The starting design is a nanobody that meets its target, an archaeal protein containing the N-terminal domain of the transcription regulator TrmB, with all three CDR loops and part of its framework.

The target sequence is: MANPFSKNLCSPNQIEGIDLNQLVSGVLTLNELETSILFLLFDENLSALELSKLTRKHRSTIQKALSTLMGKGLIIRRKKGLKRGYHYTYASIPKGKVKEIMIRYIDEQTKCLVERIGEEL

The starting nanobody is: QVQLQESGGGLVQPGGSLRLSCAASGRISSNYYTSWFRQAPGKEREFVAVASGSRSYVFYADSVQGRFTVSRDDAKNTVYLQMNSLKPEDTAVYYCAILLLKSKDDSDLYWGQGTQVTVSA

Structure prediction before any mutation:
Amino acid sequence: MANPFSKNLCSPNQIEGIDLNQLVSGVLTLNELETSILFLLFDENLSALELSKLTRKHRSTIQKALSTLMGKGLIIRRKKGLKRGYHYTYASIPKGKVKEIMIRYIDEQTKCLVERIGEEL
Amino acid sequence: QVQLQESGGGLVQPGGSLRLSCAASGRISSNYYTSWFRQAPGKEREFVAVASGSRSYVFYADSVQGRFTVSRDDAKNTVYLQMNSLKPEDTAVYYCAILLLKSKDDSDLYWGQGTQVTVSA
């Protein structure tokens, strides 16, 4: 497949050839920044400052994306203590759990479509 | 201290290819992240790609997915951006960045000076 696919996974005939970025962002309903952060956290625990440096987004924008990812249960926050303070680092949940969450989202979307078909026909 | 030098930019026709290099001098650990960004005149800086040096994950911006590829050669301390099927919209100054992950919650970010890519007939 030479051309990238649309990230709209509500069109089943569009799923063939979808790359991993599009699959993850589409199924989990994440924007580009949120998806990139999730991928970065698969490799290492990172702070919001490090994520801000890597993406060149303002710290507040990064914090909002992290809040979204935590609210979806995709990442966890860990407190790193310094003697006179602390900061947070973030880690993705295990990839197997991310897979389970994605499958759950697909199942929920499928159930919604099936119910609509049943109600309208 | 690490210094980065981008090279490989230039003028190319639409549909053409360029390979950008980002050569690092100085001491580099194997545990680092690489980012590529670009900035067209009059526009905000745009994320292009980010990759972990310790993992195979590379996340690409939607606008370049399938056309651009990040790689690296640790023996040469060099990161590459292979750009294929170039479009006039890819015209920009391209920047590389390397985030070195140090022990004890410390990291250093290094930027190159940029290399111009111009895509026009």

All structures and outcomes here come from computation, and are plausible but untested by experiment. Numbering runs sequentially along each chain, without an antibody scheme, and all substitutions are in the nanobody.

In CDR1, Y33 lies against target L40, E44, L46 and L54. CDR2 covers the target surface around F39, F42 and D43, while CDR3 reaches target E50, K53 and K80. Framework residues F37, R45 and W111 gather around target R56.

The first mutant is V50->W/S52->R/R55->I/S107->G. Originally V50 touches target L40, R55 grazes target D43, and S52 and S107 hydrogen-bond to target D43 and E50, respectively. The combination is predicted to be harmless but no better, so the start remains the incumbent, the best design so far. W50 reaches target S36, F39 and L40, and R52 forms a salt bridge with target E44. Losses elsewhere, including the bond from Y57 to target K95, may offset these gains.

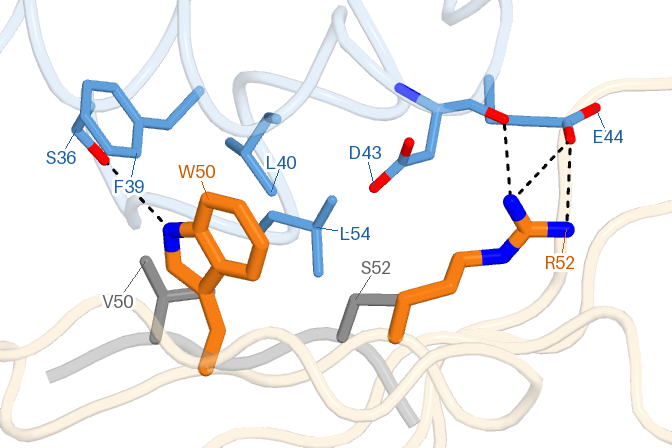
V50->W/S52->R near target F39, L40, D43 and E44, with old side chains gray, new ones orange and target residues blue. Only one of the repeated predictions is pictured each time, with dashes for its possible hydrogen bonds; a bond that most other predictions lack is treated as absent in the text.

Y33->R/R55->Y alters the tyrosine that hydrogen-bonds to the backbone of target L40 and E44, along with the arginine near target D43. It ranks far worse, and the nanobody cannot be placed reliably. A charged group probably suits the target's leucines poorly, although the two effects cannot be separated.

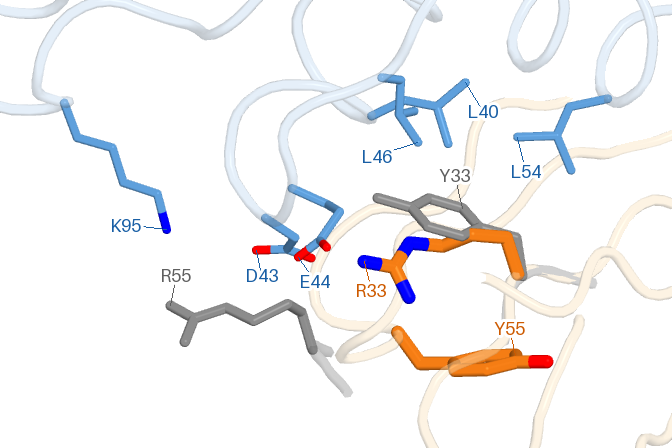
Y33->R/R55->Y with target L40, D43, L46 and L54.

F59->L replaces a CDR2 ring lying across target N21, E32, T35, S36 and F39. The modelled interaction gets weaker, and its geometry becomes uncertain. Leucine is also hydrophobic, so the ring's breadth and flatness probably matter.

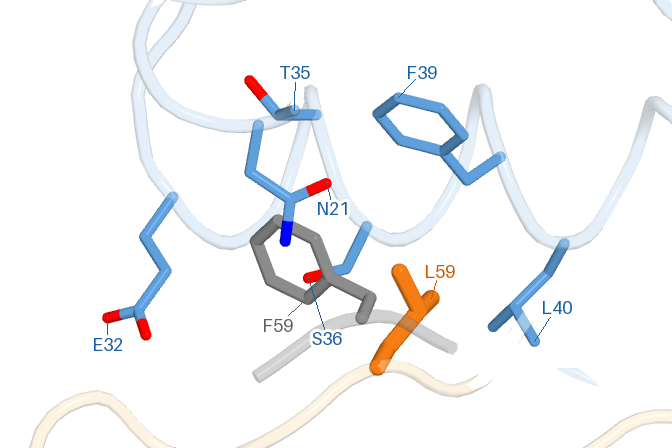
F59->L beside target N21, S36 and F39.

In S54->Y/Y57->D, the old serine has no steady partner, whereas Y57 rests on target F42 and hydrogen-bonds to target K95. The pair is predicted to impair binding severely. No dependable structure emerges, but loss of the aromatic contact is a plausible cause, as is a new negative charge near target D43.

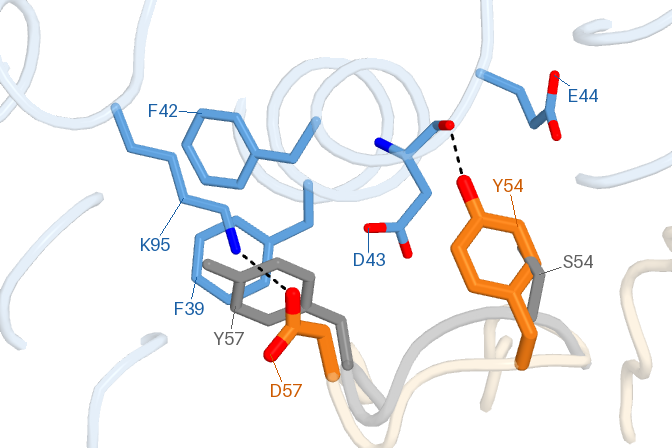
S54->Y/Y57->D with target F42, D43 and K95.

Y33->N/Y57->W/L99->Y/D106->N changes both of those interface tyrosines and two CDR3 residues: L99, which touches target E50 and L54, and the unengaged D106. This mutant ranks far below the incumbent, with no settled placement. Asparagine may leave the target's leucines uncovered, while the larger side chains may crowd their sites.

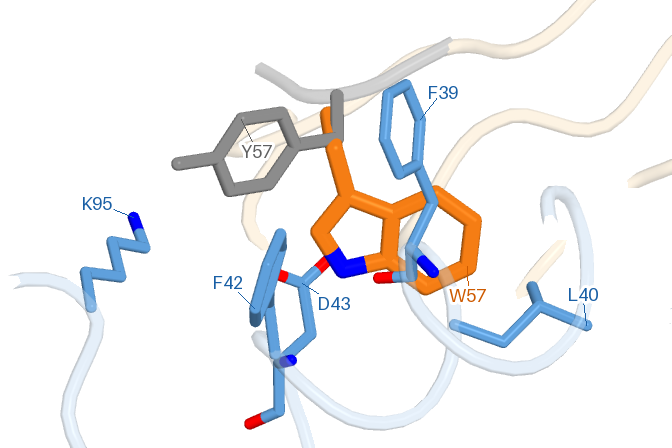
Y57->W laid onto the incumbent's pose near target F39, F42 and K95.

V50->W/R55->H/D105->V/S107->K alters residues facing target L40, D43, K80 and E50, respectively, with D105 and target K80 joined by a salt bridge. It is predicted to bind much more weakly, and its contacts are unresolved. W50 is tolerated in the first mutant, which suggests that the other substitutions, or the combination, are responsible.

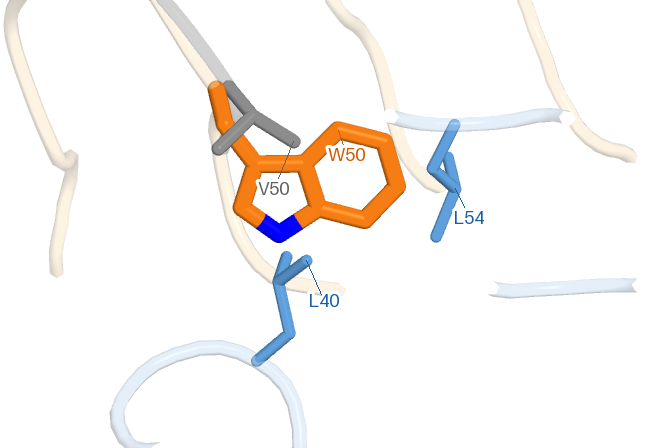
V50->W laid onto the incumbent's pose beside target L40 and L54.

N31->R lengthens a CDR1 residue that only brushes target E44. It is predicted to improve binding, and this mutant becomes the incumbent. R31 lies against target E44 and forms a salt bridge with it, so added reach and complementary charge are the likely reasons.

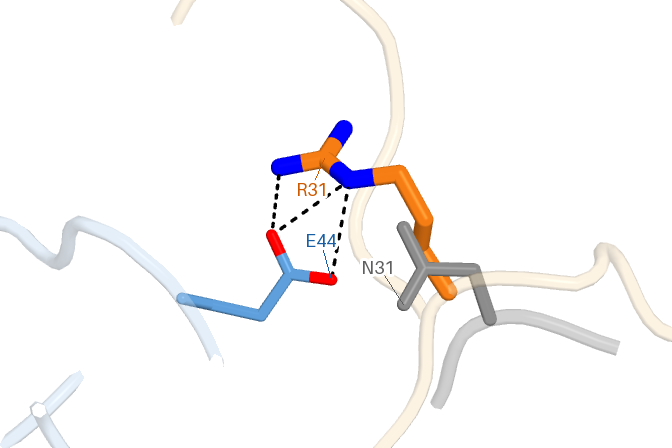
N31->R beside target E44.

R31->Y/S52->T/S54->L/L99->I replaces that arginine, two serines now hydrogen-bonded to target D43, and the leucine against target E50, K53 and L54. The modelled interaction gets far weaker, leaving no trustworthy arrangement. Stripping polar partners from the target's acidic loop may explain this, although no substitution is isolated.

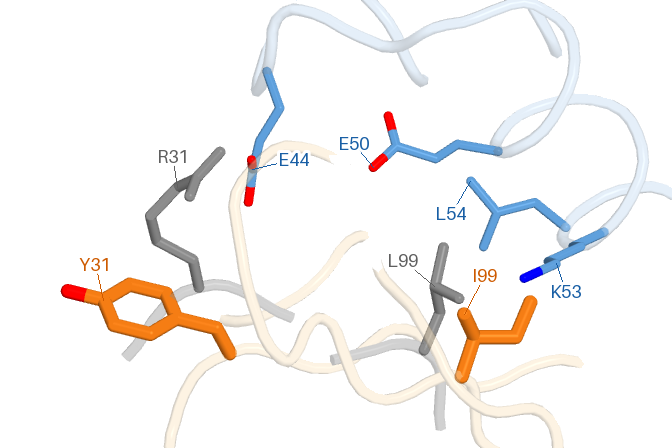
R31->Y/L99->I with target E44, E50, K53 and L54.

S54->N/S56->H/F59->G/L99->R exchanges two serines bonded to target D43, the ring over target S36 and the leucine beside target L54. It is predicted to be very harmful. No new contacts can be assigned, but removing the ring probably contributes, given the result with leucine at 59.

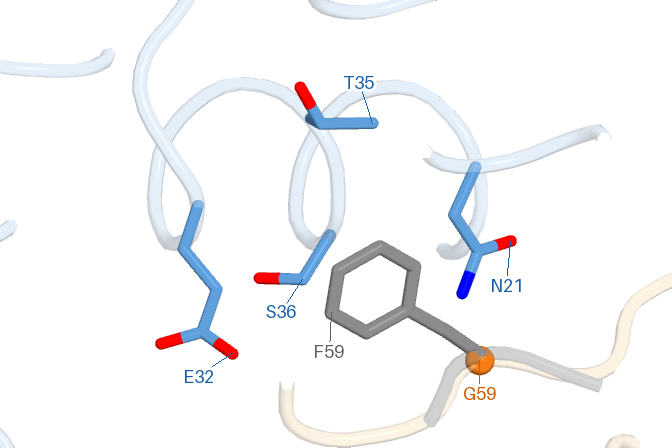
F59->G laid onto the incumbent's pose near target N21, E32, T35 and S36.

L101->F/D105->R acts on CDR3, where L101 touches target E44, L46 and E50, and D105 now meets target L82 and H87. The ranking hardly moves, and the incumbent stays. F101 keeps the same partners, while R105 gives up a hydrogen bond to target H87 and only skims the surface. The aspartate therefore seems dispensable here.

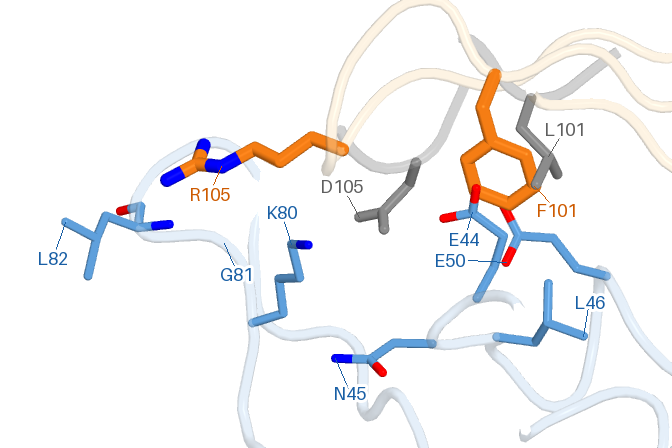
L101->F/D105->R with target E44, L46, K80 and L82.

Y33->W enlarges the ring that sits among the target's leucines and bonds to the backbone of target L40. Alone, it ranks far worse and yields no reliable complex. Tryptophan is bulkier and lacks the hydroxyl, suggesting that this site needs more than aromatic character.

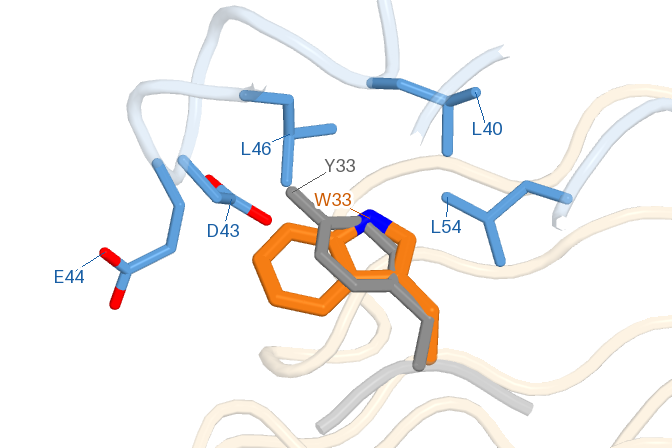
Y33->W among target L40, E44, L46 and L54.

Y33->R/L101->Y changes two residues that both contact target E44 and L46. Predicted binding is much weaker, with the orientation undetermined. Both mutants carrying R33 fare badly, consistent with a cost for burying charge, although Y101 may contribute.

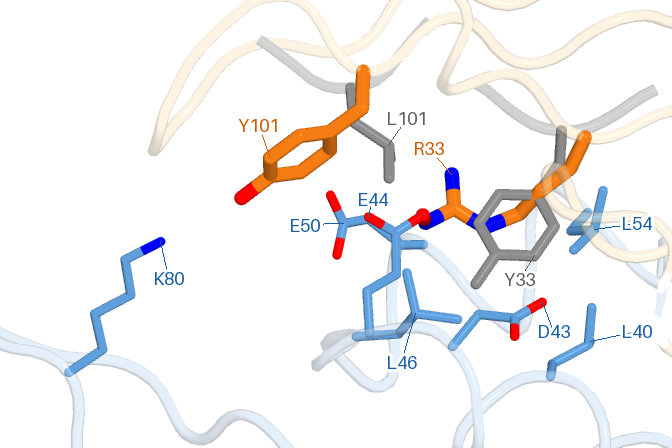
Y33->R/L101->Y with target L40, E44, L46 and E50.

L101->P/K104->Y replaces the same leucine and a CDR3 lysine that grazes target L82. The pair is predicted to be helpful and is carried forward. P101 retains contact with target E44 and L46, and Y104 lightly meets target K80. Y33 and S35 regain bonds to the target backbone, while R31 loses its salt bridge. Proline may stiffen the loop favorably, but its share of the gain is unknown.

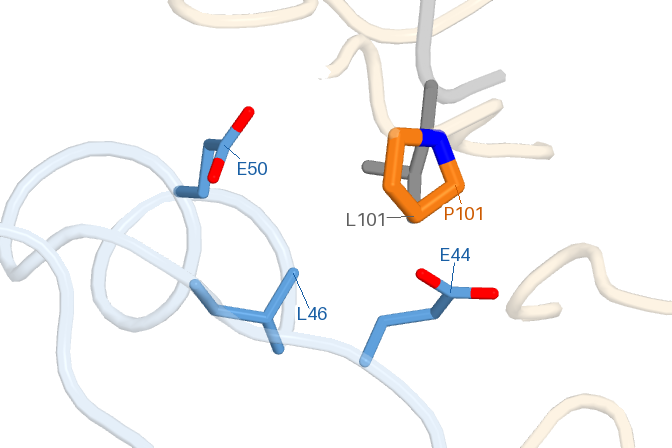
L101->P beside target E44, L46 and E50.

G53->P/R55->G/Y104->G/S107->G spans CDR2 and CDR3. Beforehand, the G53 backbone bonds to target D43 and the S107 backbone to target E50 and K53, while the other two residues make little or no contact. The modelled interaction gets stronger, making this the incumbent. P53 rests against target D43, G107 keeps the backbone bonds, and the R31 salt bridge returns. Since proline restricts a backbone and glycine frees it, better loop shapes are a possible explanation.

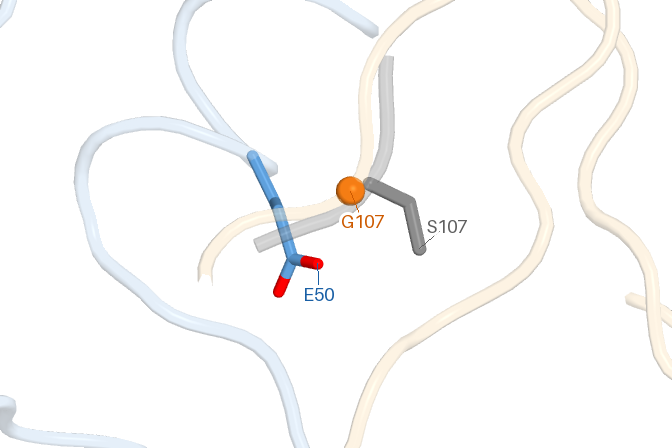
S107->G beside target E50.

S103->E/G104->Y alters CDR3 residues in faint contact with the target around K80, L82 and H87. It ranks level with the incumbent and is not kept. Both new side chains meet target K80, E103 through a salt bridge, but contacts at this probably exposed edge seem to add little.

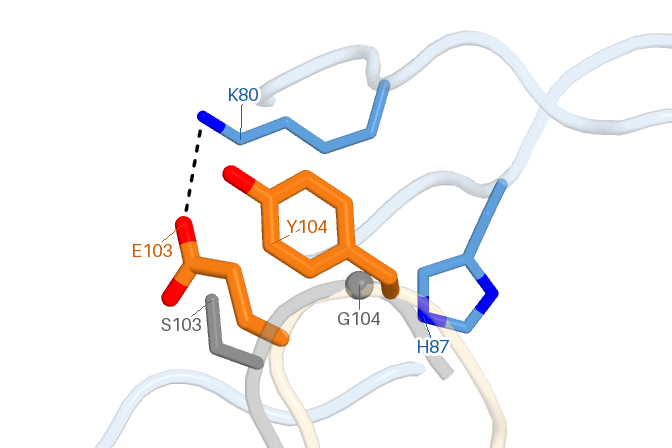
S103->E/G104->Y with target K80 and H87.

D105->E extends an acid that by now only brushes target E50 and H87. Predicted binding is essentially unchanged, and the incumbent stands. Glutamate makes the same marginal contacts with the same charge, which probably explains the tie.

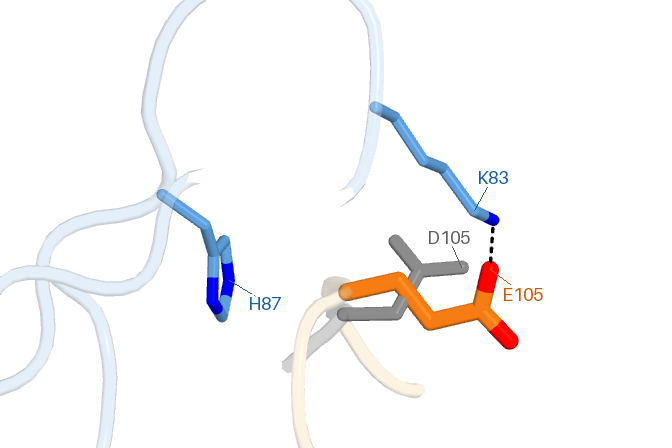
D105->E near target K83 and H87.

S103->E changes only the serine at the fringe of target K80. It is predicted to be harmless, without displacing the incumbent. The salt bridge forms again, perhaps repaying only the cost of drawing both charges away from water.

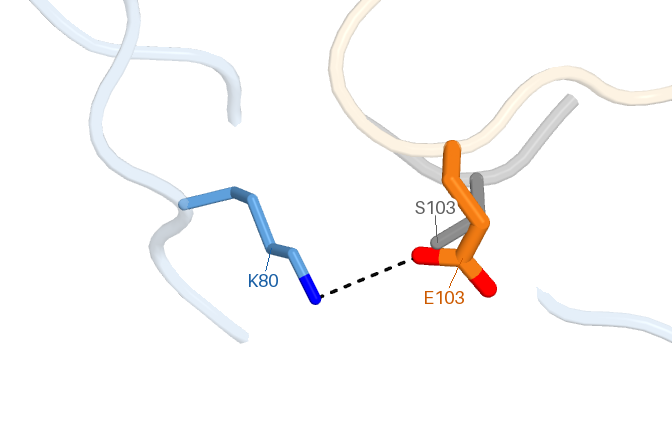
S103->E beside target K80.

Y33->F/S35->R/Y57->F/G104->A changes a glycine near target L82 and removes three hydroxyls. Y33 bonds to the target backbone at L40 and E44, S35 to the backbone of target L54, and Y57 to target K95. The mutant ranks far worse and has no well-defined placement. Lost hydrogen bonds could be responsible, as could crowding by R35.

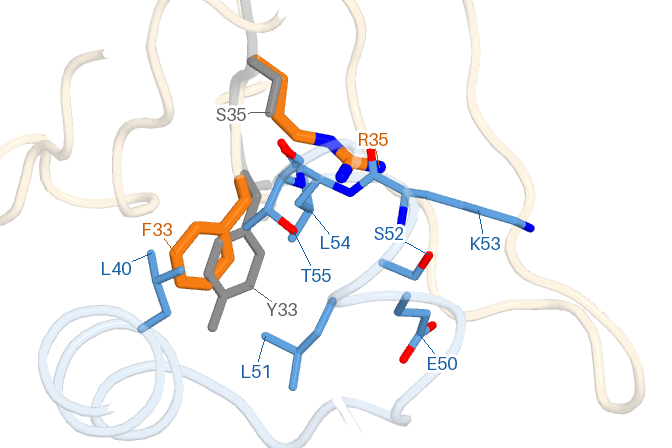
Y33->F/S35->R laid onto the incumbent's pose near target L40, L54 and T55.

The best design overall carries N31->R/G53->P/R55->G/L101->P/K104->G/S107->G. It ranks far better than the start, and its interface is predicted with confidence.

Its sequence is: QVQLQESGGGLVQPGGSLRLSCAASGRISSRYYTSWFRQAPGKEREFVAVASPSGSYVFYADSVQGRFTVSRDDAKNTVYLQMNSLKPEDTAVYYCAILLPKSGDDGDLYWGQGTQVTVSA

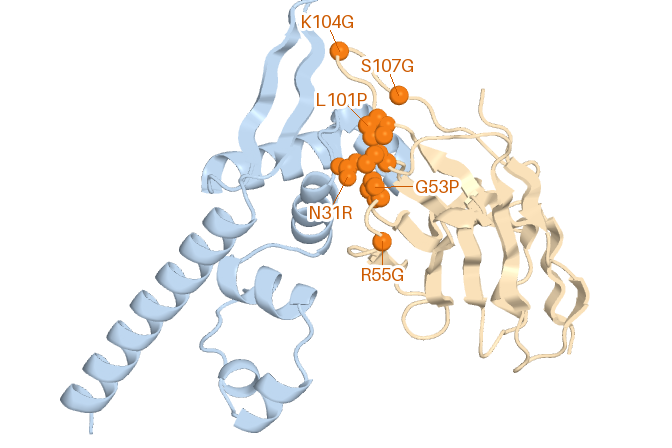
The final complex, with the target pale blue, the nanobody pale orange and side chains that differ from the start as orange spheres.

The predictions favor a binder that covers the target's hydrophobic patch while satisfying the polar groups around it. Tyrosine at 33 does both, touching target L40, L46 and L54 and bonding to the backbone, and every mutant that replaces it ranks far worse. Position 59 prefers phenylalanine to leucine beside target F39. S35, Y57 and L99 also appear worth keeping, although they change only in combinations.

The target's acidic loop is best served, in the models, by arginine at 31 facing target E44 and small hydrogen-bond donors at 52 and 54 facing target D43. Prolines at 53 and 101 and glycines at 55, 104 and 107 belong to favorable combinations, with 107 engaging the target through its backbone. An extra salt bridge to target K80 brings no predicted gain. The changes to avoid are extra bulk or charge at 33, smaller side chains in place of the interface rings, and wholesale removal of the hydrogen bonds around them.